Engineer: The target is the phosphocarrier protein HPr: MSEANGQPLVRELPILNKKGLHARASAKFVQTVENFPDAEVKVTRNGETVHGSSIMGLMMLSAGIGSSITVETSGAQAAEAMAAIEALLADRFHEEE

The starting antibody Fv, numbered sequentially along each chain, is: VH: QVKLVQSGAEVKKPGASVKVSCKASGYNFDIYEIAWVRQAPGQGLEWIGEILPFFELTNYAQKFQGRATMTADTSTSTVYMELSSLRSEDTAVYYCARIKVPYPRLNVWGQGTTVTVSS VL: DIQMTQSPSSLSASVGDRVTITCQASQDIYNYLNWYQQKPGKAPKLLIYYANKLQSGVPSRFSGSGSGTDYTFTISSLQPEDIATYYCQQSKKSLWTFGGGTKVEIK

Predicted structure:
């Protein structure tokens, strides 16, 4: 048995969509994370850390437009996961606003 | 294997309602939005709306607001679309399809359900 | 709503021909443009997404290009099994909209 042993990537990413990390945005975040089964994703805001695979956890961070979240990815797919998450947030979770 | 299986054909009279089901398998049903799209005979594709099953959050095209109702049953991994006050122009094949992100797209479609509204 | 104008509405071509279909959006859609194939009596099938990304399992003779409001779908060498109607669809703005479709036939 072996585990991926890579350095985690950490990025502070702004929330750019009007509704922030609400129900639909959180579901899209989790779906994006699930594309990378060999990556672990953690999200931190205001000292609270949640798993990137938890819709309820992400919503409880209460990250609105103009705030930011700190995303940490680790494991064999850490770089791919981070790139996908950055793209999702930069495009406002595919929301009009 | 991701799969969407829809209920069978329906024949209805004007003024009635129809409820089409879409049973999902092979993926995390709760977090993927399901879209509903219809196609009248000889016509193109027309968007009806979408639903996020985890919270039953819906969005309907204006044309269908007030007539279409989408629901989800997470225990059976099934979404439903009910269309009321049927008219002959509602005759169409109704499709469910899964929305995939990033790069939003309809990557898996149900087989379609033919609804015929005849007087 | 973003209107999608697709042309031509139909075409006939020979096996081996290059086929080109265009799609114009009423506003910039930032490459959020998908292409679907639909054979008679069947559900649509995703071929191309995000303007130029090939869906898994789709033959490489299918491609997409474009940006802004103008997008193009190409079949590099038409095959008999490519007889179908092709639809573009924008996924940038809520209430996704489809082009009117292009029916492709073999001469």
């Amino acid at each position: 048995m072996s585990e991926a042993n890579g350095q985690p990537l950490v990025r502070e990413l702004p929330i750019l969509n009007k509704k922030g990390l609400h129900a639909r945005a959180s579901a899209k975040f989790v779906q994006t994370v699930e594309n990378f089964p060999d990556a672990e994703v953690k999200v931190t805001r205001n000292g609270e850390t949640v798993h990137g695979s938890s819709i309820m956890g992400l919503m409880m961070l209460s990250a609105g437009i103009g705030s930011s979240i700190t995303v940490e990815t680790s494991g064999a797919q850490a770089a791919e996961a981070m790139a996908a998450i950055e793209a999702l947030l930069a495009d406002r979770f595919h929301e009009e606003e | 294997q991701v799969k969407l299986v829809q209920s069978g054909a329906e024949v209805k009279k004007p003024g009635a309602s129809v409820k089409v089901s879409c049973k999902a398998s092979g993926y995390n049903f709760d977090i993927y939005e399901i879209a509903w799209v219809r196609q009248a005979p000889g016509q193109g594709l027309e968007w009806i709306g979408e639903i996020l099953p985890f919270f039953e959050l819906t969005n309907y095209a204006q044309k269908f607001q007030g007539r279409a109702t989408m629901t989800a049953d997470t225990s059976t991994s099934t979404v439903y679309m009910e269309l009321s006050s049927l008219r002959s122009e509602d005759t169409a094949v109704y499709y469910c399809a899964r929305i995939k992100v990033p790069y939003p797209r309809l990557n898996v479609w149900g087989q379609g359900t033919t609804v015929t509204v005849s007087s | 709503d973003i209107q999608m104008t697709q042309s031509p509405s139909s075409l006939s071509a020979s096996v081996g021909d290059r086929v080109t279909i265009t799609c114009q959006a009423s506003q910039d859609i930032y490459n959020y443009l998908n292409w679907y194939q639909q054979k008679p009596g069947k559900a649509p099938k995703l071929l191309i997404y995000y303007a130029n990304k090939l869906q898994s399992g789709v033959p490489s003779r299918f491609s997409g290009s474009g940006s802004g409001t103008d997008y193009t779908f190409t079949i590099s060498s038409l095959q008999p099994e490519d007889i179908a109607t092709y639809y573009c669809q924008q996924s940038k703005k809520s209430l996704w909209t489809f082009g009117g479709g292009t029916k492709v036939e073999i001469k």

Analyst: Structures and binding changes here are computed, not measured, and reflect how a structure prediction model scores each variant's interface.

Engineer: What happens with VH I31S and Y32W plus VL Y32V and S94K?

Analyst: Predicted binding is about unchanged, so the parent sequence stays. In CDR-H1, S31 trades packing on target V30 and Q31 for a backbone hydrogen bond to Q31, while W32 keeps its Q31 contact and adds a hydrogen bond to E34. The VL replacements give up contacts with target D91, H94 and E96. Gains and losses may offset each other.

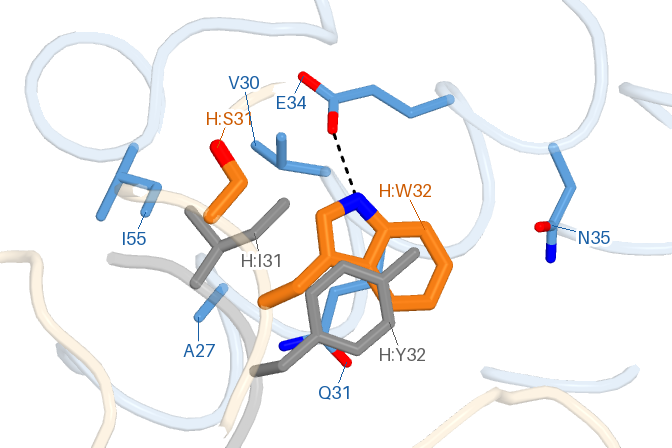
VH I31S and Y32W near target V30, Q31 and E34, with old side chains gray, new ones orange and target residues blue. These views use one predicted model apiece and draw its polar contacts as dashes; a bond that most other predictions lack is treated as absent in the text.

Engineer: How about VH L52Y and Y103H with VL Y32V?

Analyst: That variant is far inferior by the score. In the parent sequence, VH L52 in CDR-H2 rests against target R24 and A27, VH Y103 grazes H94, and VL Y32 hydrogen-bonds to D91. The variant has no reliable placement on HPr. Tyrosine may crowd the leucine's site, but the three effects cannot be separated.

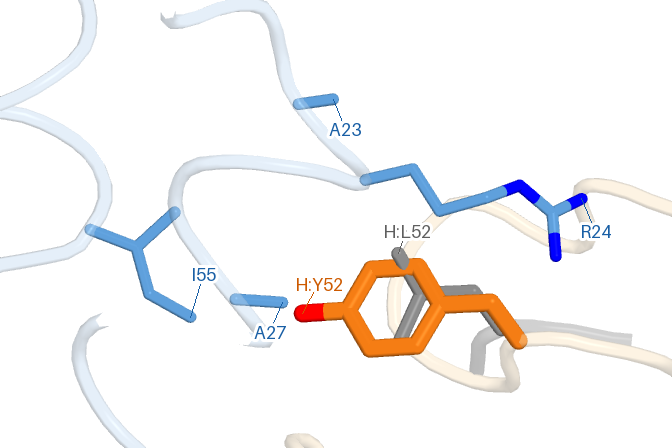
VH L52Y beside target R24 and A27.

Engineer: And VH Y32F, E33F and I99D?

Analyst: These are predicted to weaken binding, and the complex becomes uncertain. Phenylalanine cannot make the salt bridge that VH E33 forms with target R24. The other replacements remove a hydroxyl and add a charge near target Q31, so the missing bridge is only one possible cause.

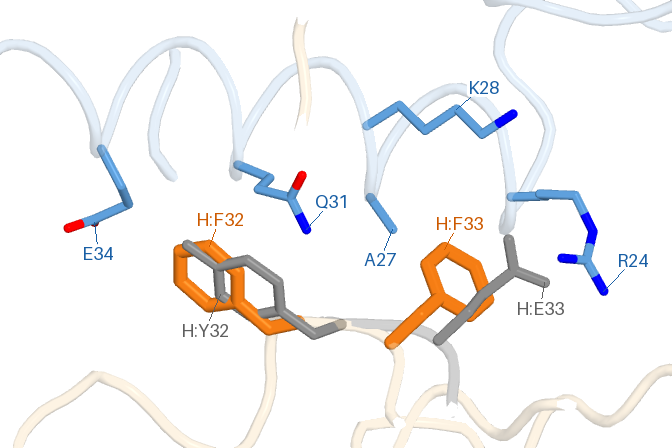
VH E33F and Y32F near target R24 and Q31.

Engineer: What do VH Y32W, L52R and V101L do?

Analyst: They are predicted to weaken binding sharply, leaving no trustworthy pose. VH V101 in CDR-H3 normally nestles among target K28, Q31 and H94, where leucine may fit poorly. VH R52 would also put a positive charge beside target R24. Either could contribute.

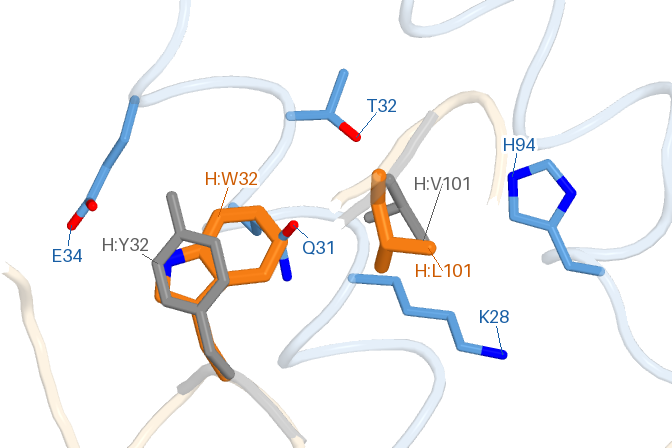
VH V101L and Y32W, laid onto the parent sequence's pose, near target K28, Q31 and H94.

Engineer: What about VH Y32D, L52Y, F55L and Y103L?

Analyst: By the score, this is far inferior, with no dependable docking. It removes the VH Y32 ring from target Q31 and the VH F55 ring from a hydrophobic patch of A23, I55, M56 and M59. Both variants containing L52Y fare badly, though neither isolates it.

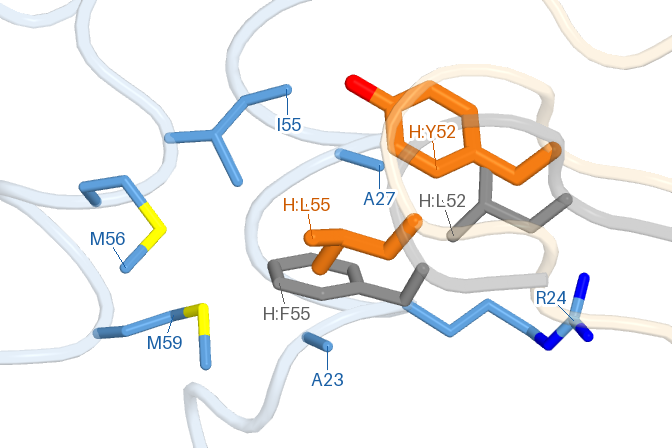
VH F55L and L52Y by target A23, R24, I55 and M59.

Engineer: What does VH I31V do alone?

Analyst: It is predicted to strengthen binding, and this variant becomes the parent sequence. Valine preserves the packing on target V30 and Q31, adds I55, and gains a backbone hydrogen bond to Q31. VH Y103 also picks up a backbone hydrogen bond to target H94. A side chain one carbon smaller probably lets CDR-H1 settle against the helix while still offering a hydrophobic surface.

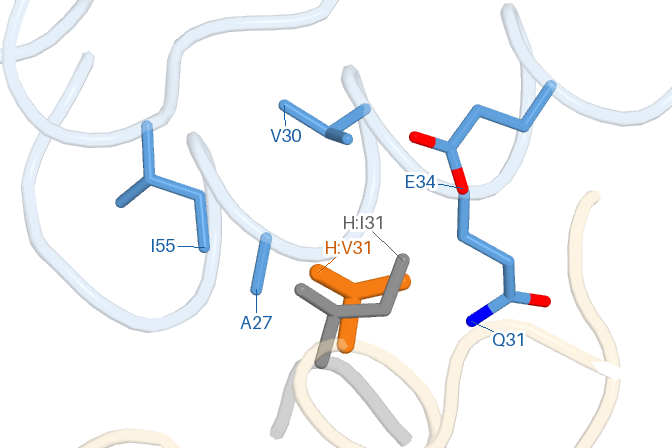
VH I31V beside target V30, Q31 and I55.

Engineer: How do VH L57W, N59E, K100Y and Y103W fare?

Analyst: The variant is inferior by the score. VH E59 and E50 gain salt bridges to target R24, and Y100 keeps the hydrogen bond to N35 while packing against it. However, W57 loses leucine's packing and backbone hydrogen bond with R24, and W103 exchanges the H94 bond for contact with A87. Extra charge pairing apparently does not make up for the other changes.

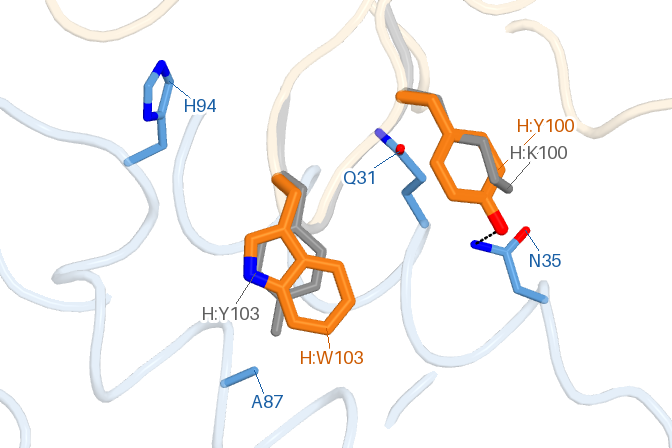
VH K100Y and Y103W near target N35, A87 and H94.

Engineer: And VL K93S?

Analyst: The score hardly moves, so the parent sequence stands. This CDR-L3 lysine lies against target E96, which serine only brushes. Despite their opposite charges, the original pair forms no salt bridge, which may explain the small cost.

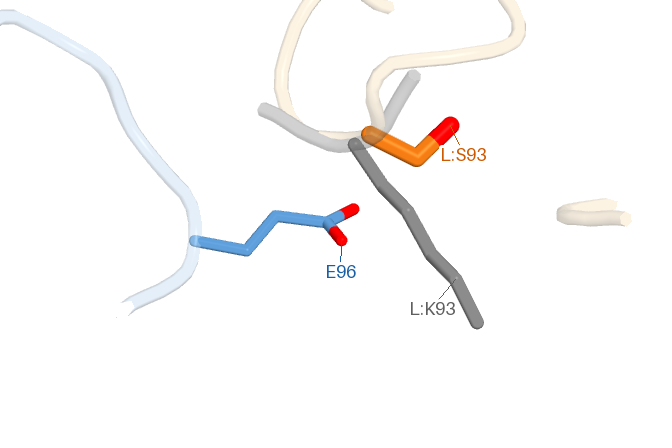
VL K93S beside target E96.

Engineer: What about VH K100V?

Analyst: Predicted binding stays level, and it is not carried forward. Valine cannot make lysine's hydrogen bond to target N35 and only skims Q31. The VH Y103 bond to H94 also disappears, so neither bond seems essential.

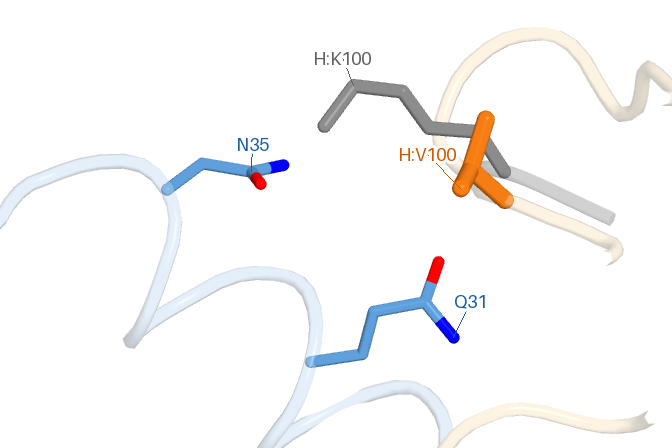
VH K100V near target Q31 and N35.

Engineer: What comes of VH N28Q, F54N and F55Y?

Analyst: Together they are predicted to weaken binding. VH Q28 loses asparagine's hydrogen bond to target E34, and N54 leaves I55. VH Y55 retains target A23 and I55 but loses M56 and M59, perhaps because a hydroxyl suits that nonpolar patch poorly.

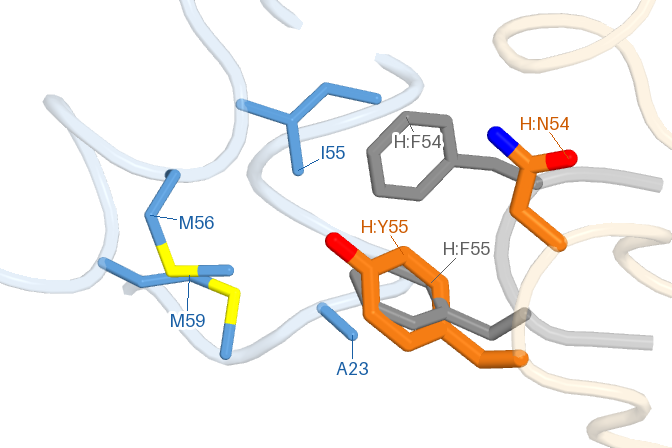
VH F55Y and F54N by target A23, I55, M56 and M59.

Engineer: And VH F54N by itself?

Analyst: It scores about the same as the parent sequence, which stays. Packing on target I55 fades, while CDR-H3 gains contacts with T32 and N35 and loses a bond to H94. The ring looks dispensable, which points toward N28Q, F55Y or the combination as the previous variant's problem.

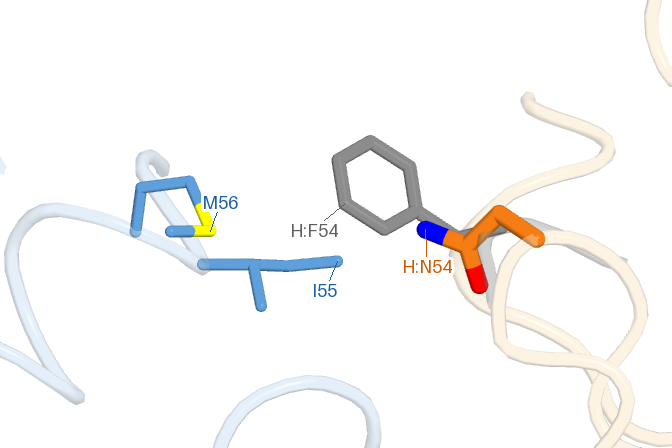
VH F54N beside target I55 and M56.

Engineer: What does VH Y103S do?

Analyst: It leaves predicted binding essentially unchanged and is not kept. Serine makes the same backbone hydrogen bond to target H94, an interaction that needs no aromatic ring.

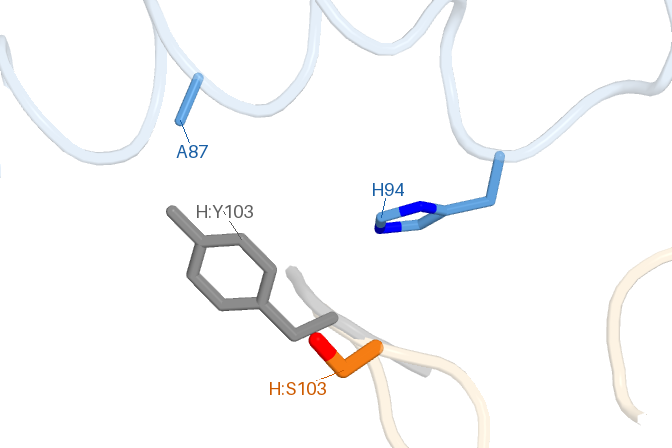
VH Y103S near target A87 and H94.

Engineer: How about VL Y32N?

Analyst: The score again holds steady, as does the parent sequence. The shorter asparagine in CDR-L1 loses tyrosine's hydrogen bond and packing with target D91, and the VH Y103 bond to H94 goes too. The contacts do not explain why this costs so little.

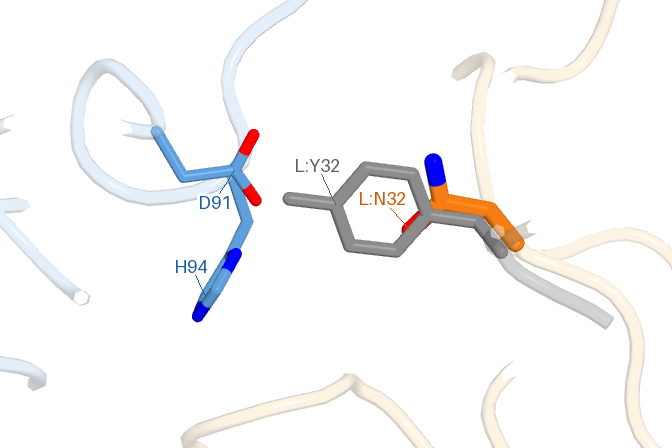
VL Y32N near target D91 and H94.

Engineer: And VH L52I?

Analyst: Binding is predicted to weaken. Isoleucine still touches target R24 and A27, and VH P102 gains A84, but two backbone hydrogen bonds vanish: VH V31 to target Q31 and VH L57 to target R24. Branching closer to the backbone may shift the surrounding loops, suggesting that shape matters here as well as hydrophobicity.

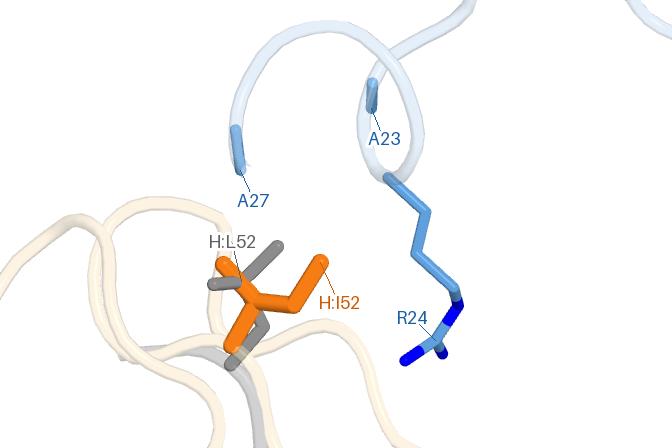
VH L52I beside target R24 and A27.

Engineer: What follows from VH T58V?

Analyst: There is no clear predicted change, so it is not adopted. Threonine and valine are similar in shape, and both sit at the fringe of target R24. Contacts shift elsewhere, including a salt bridge gained between VL K92 and target D91, without net benefit.

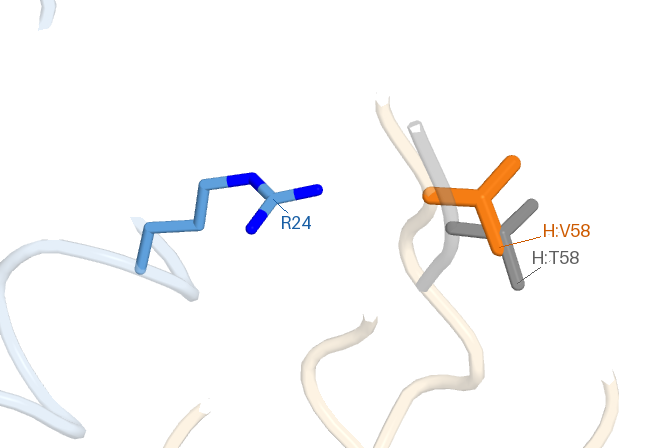
VH T58V near target R24.

Engineer: What about VH Y32G with VL K93S, S94E and W96F?

Analyst: This variant is superior by the score and becomes the parent sequence. VL S93 now hydrogen-bonds to target E96, VL E94 preserves the backbone bond to that residue, and VL F96, like the tryptophan, makes no lasting target contact. VH G32 gives up tyrosine's Q31 packing and N35 hydrogen bond, but VH V101 gains a backbone bond to N35 and P102 reaches T32 and A84. The loops may be seating better. K93S alone is neutral, and no single replacement can take the credit.

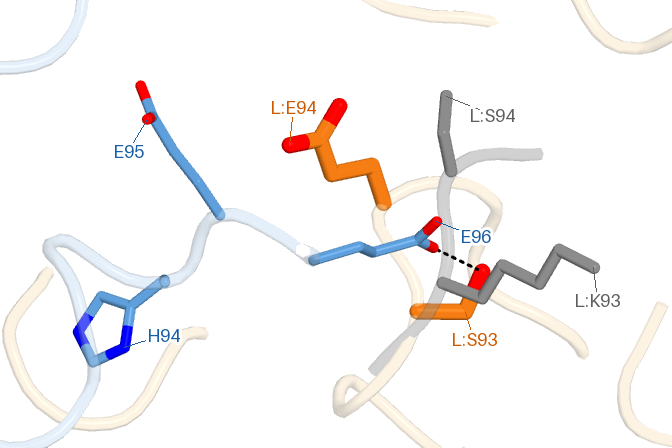
VL S94E and K93S by target H94, E95 and E96.

Engineer: And VH D30L, G32Y and F54L?

Analyst: They are predicted to strengthen binding and are carried forward. Restoring VH Y32 recovers the packing on target Q31 and the hydrogen bond to N35, which suggests that glycine was not the source of the previous gain. VH L54 keeps target I55 but loses M56, and position 30 has no stable target contact before or after. VH P102 adds A87, while F55 loses M59 and V101 its N35 bond. The returning tyrosine may help, but its effect is not isolated.

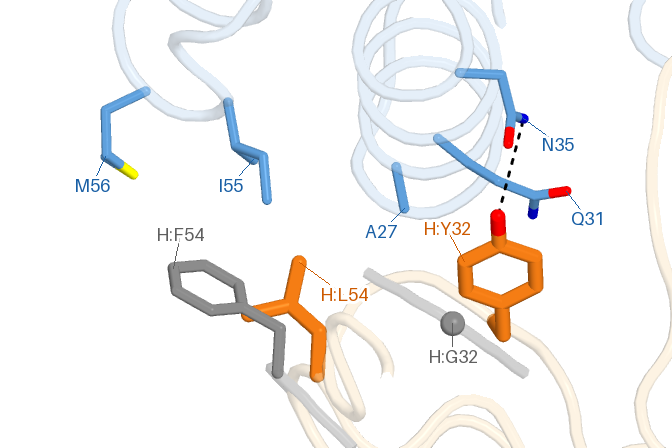
VH F54L and G32Y near target Q31, N35, I55 and M56.

Engineer: Which design is best overall?

Analyst: That last variant, which is far superior to the start by the score and has a confidently predicted interface. It carries VH D30L, I31V and F54L with VL K93S, S94E and W96F.

Its sequence is: VH: QVKLVQSGAEVKKPGASVKVSCKASGYNFLVYEIAWVRQAPGQGLEWIGEILPLFELTNYAQKFQGRATMTADTSTSTVYMELSSLRSEDTAVYYCARIKVPYPRLNVWGQGTTVTVSS VL: DIQMTQSPSSLSASVGDRVTITCQASQDIYNYLNWYQQKPGKAPKLLIYYANKLQSGVPSRFSGSGSGTDYTFTISSLQPEDIATYYCQQSKSELFTFGGGTKVEIK

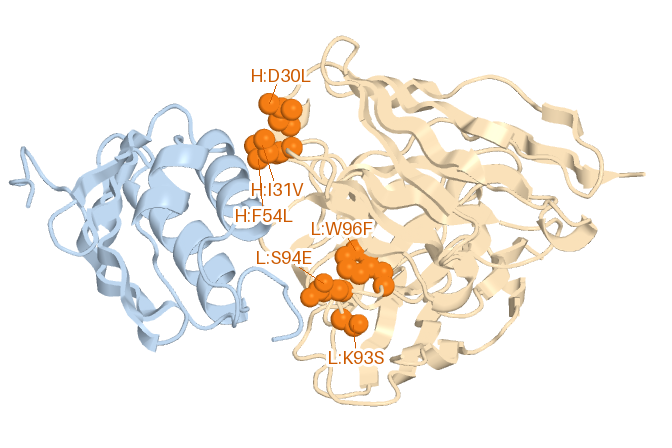
The final complex, with HPr pale blue, the Fv pale orange and side chains that differ from the start as orange spheres.

Engineer: What does HPr want from a binder?

Analyst: The predictions favor a close fit along the target helix from A23 to N35. The clearest preferences are valine over isoleucine at VH 31, against target A27, V30, Q31 and I55, and leucine over isoleucine at VH 52, against R24 and A27. The best design also pairs VH E33 with target R24, uses VH N28 and Y32 to hydrogen-bond to E34 and N35, and places hydrophobic VH L54, F55 and L57 on I55, A23 and R24, respectively.

Compact VH V101 and P102 cover target K28, Q31, T32, A84, A87, L88 and H94. VL S93 and E94 hydrogen-bond to target E96, the latter through its backbone, although their support comes only from a combined variant. VL Y32 and K92 engage target D91. Single replacements are tolerated at VH 54, 58, 100 and 103 and at VL 32 and 93.

The predictions argue against bulky or positive residues at VH 52, removing the acid at VH 33, and replacing VH F55, L57 or V101. Those warnings remain tentative because each comes from variants with several replacements.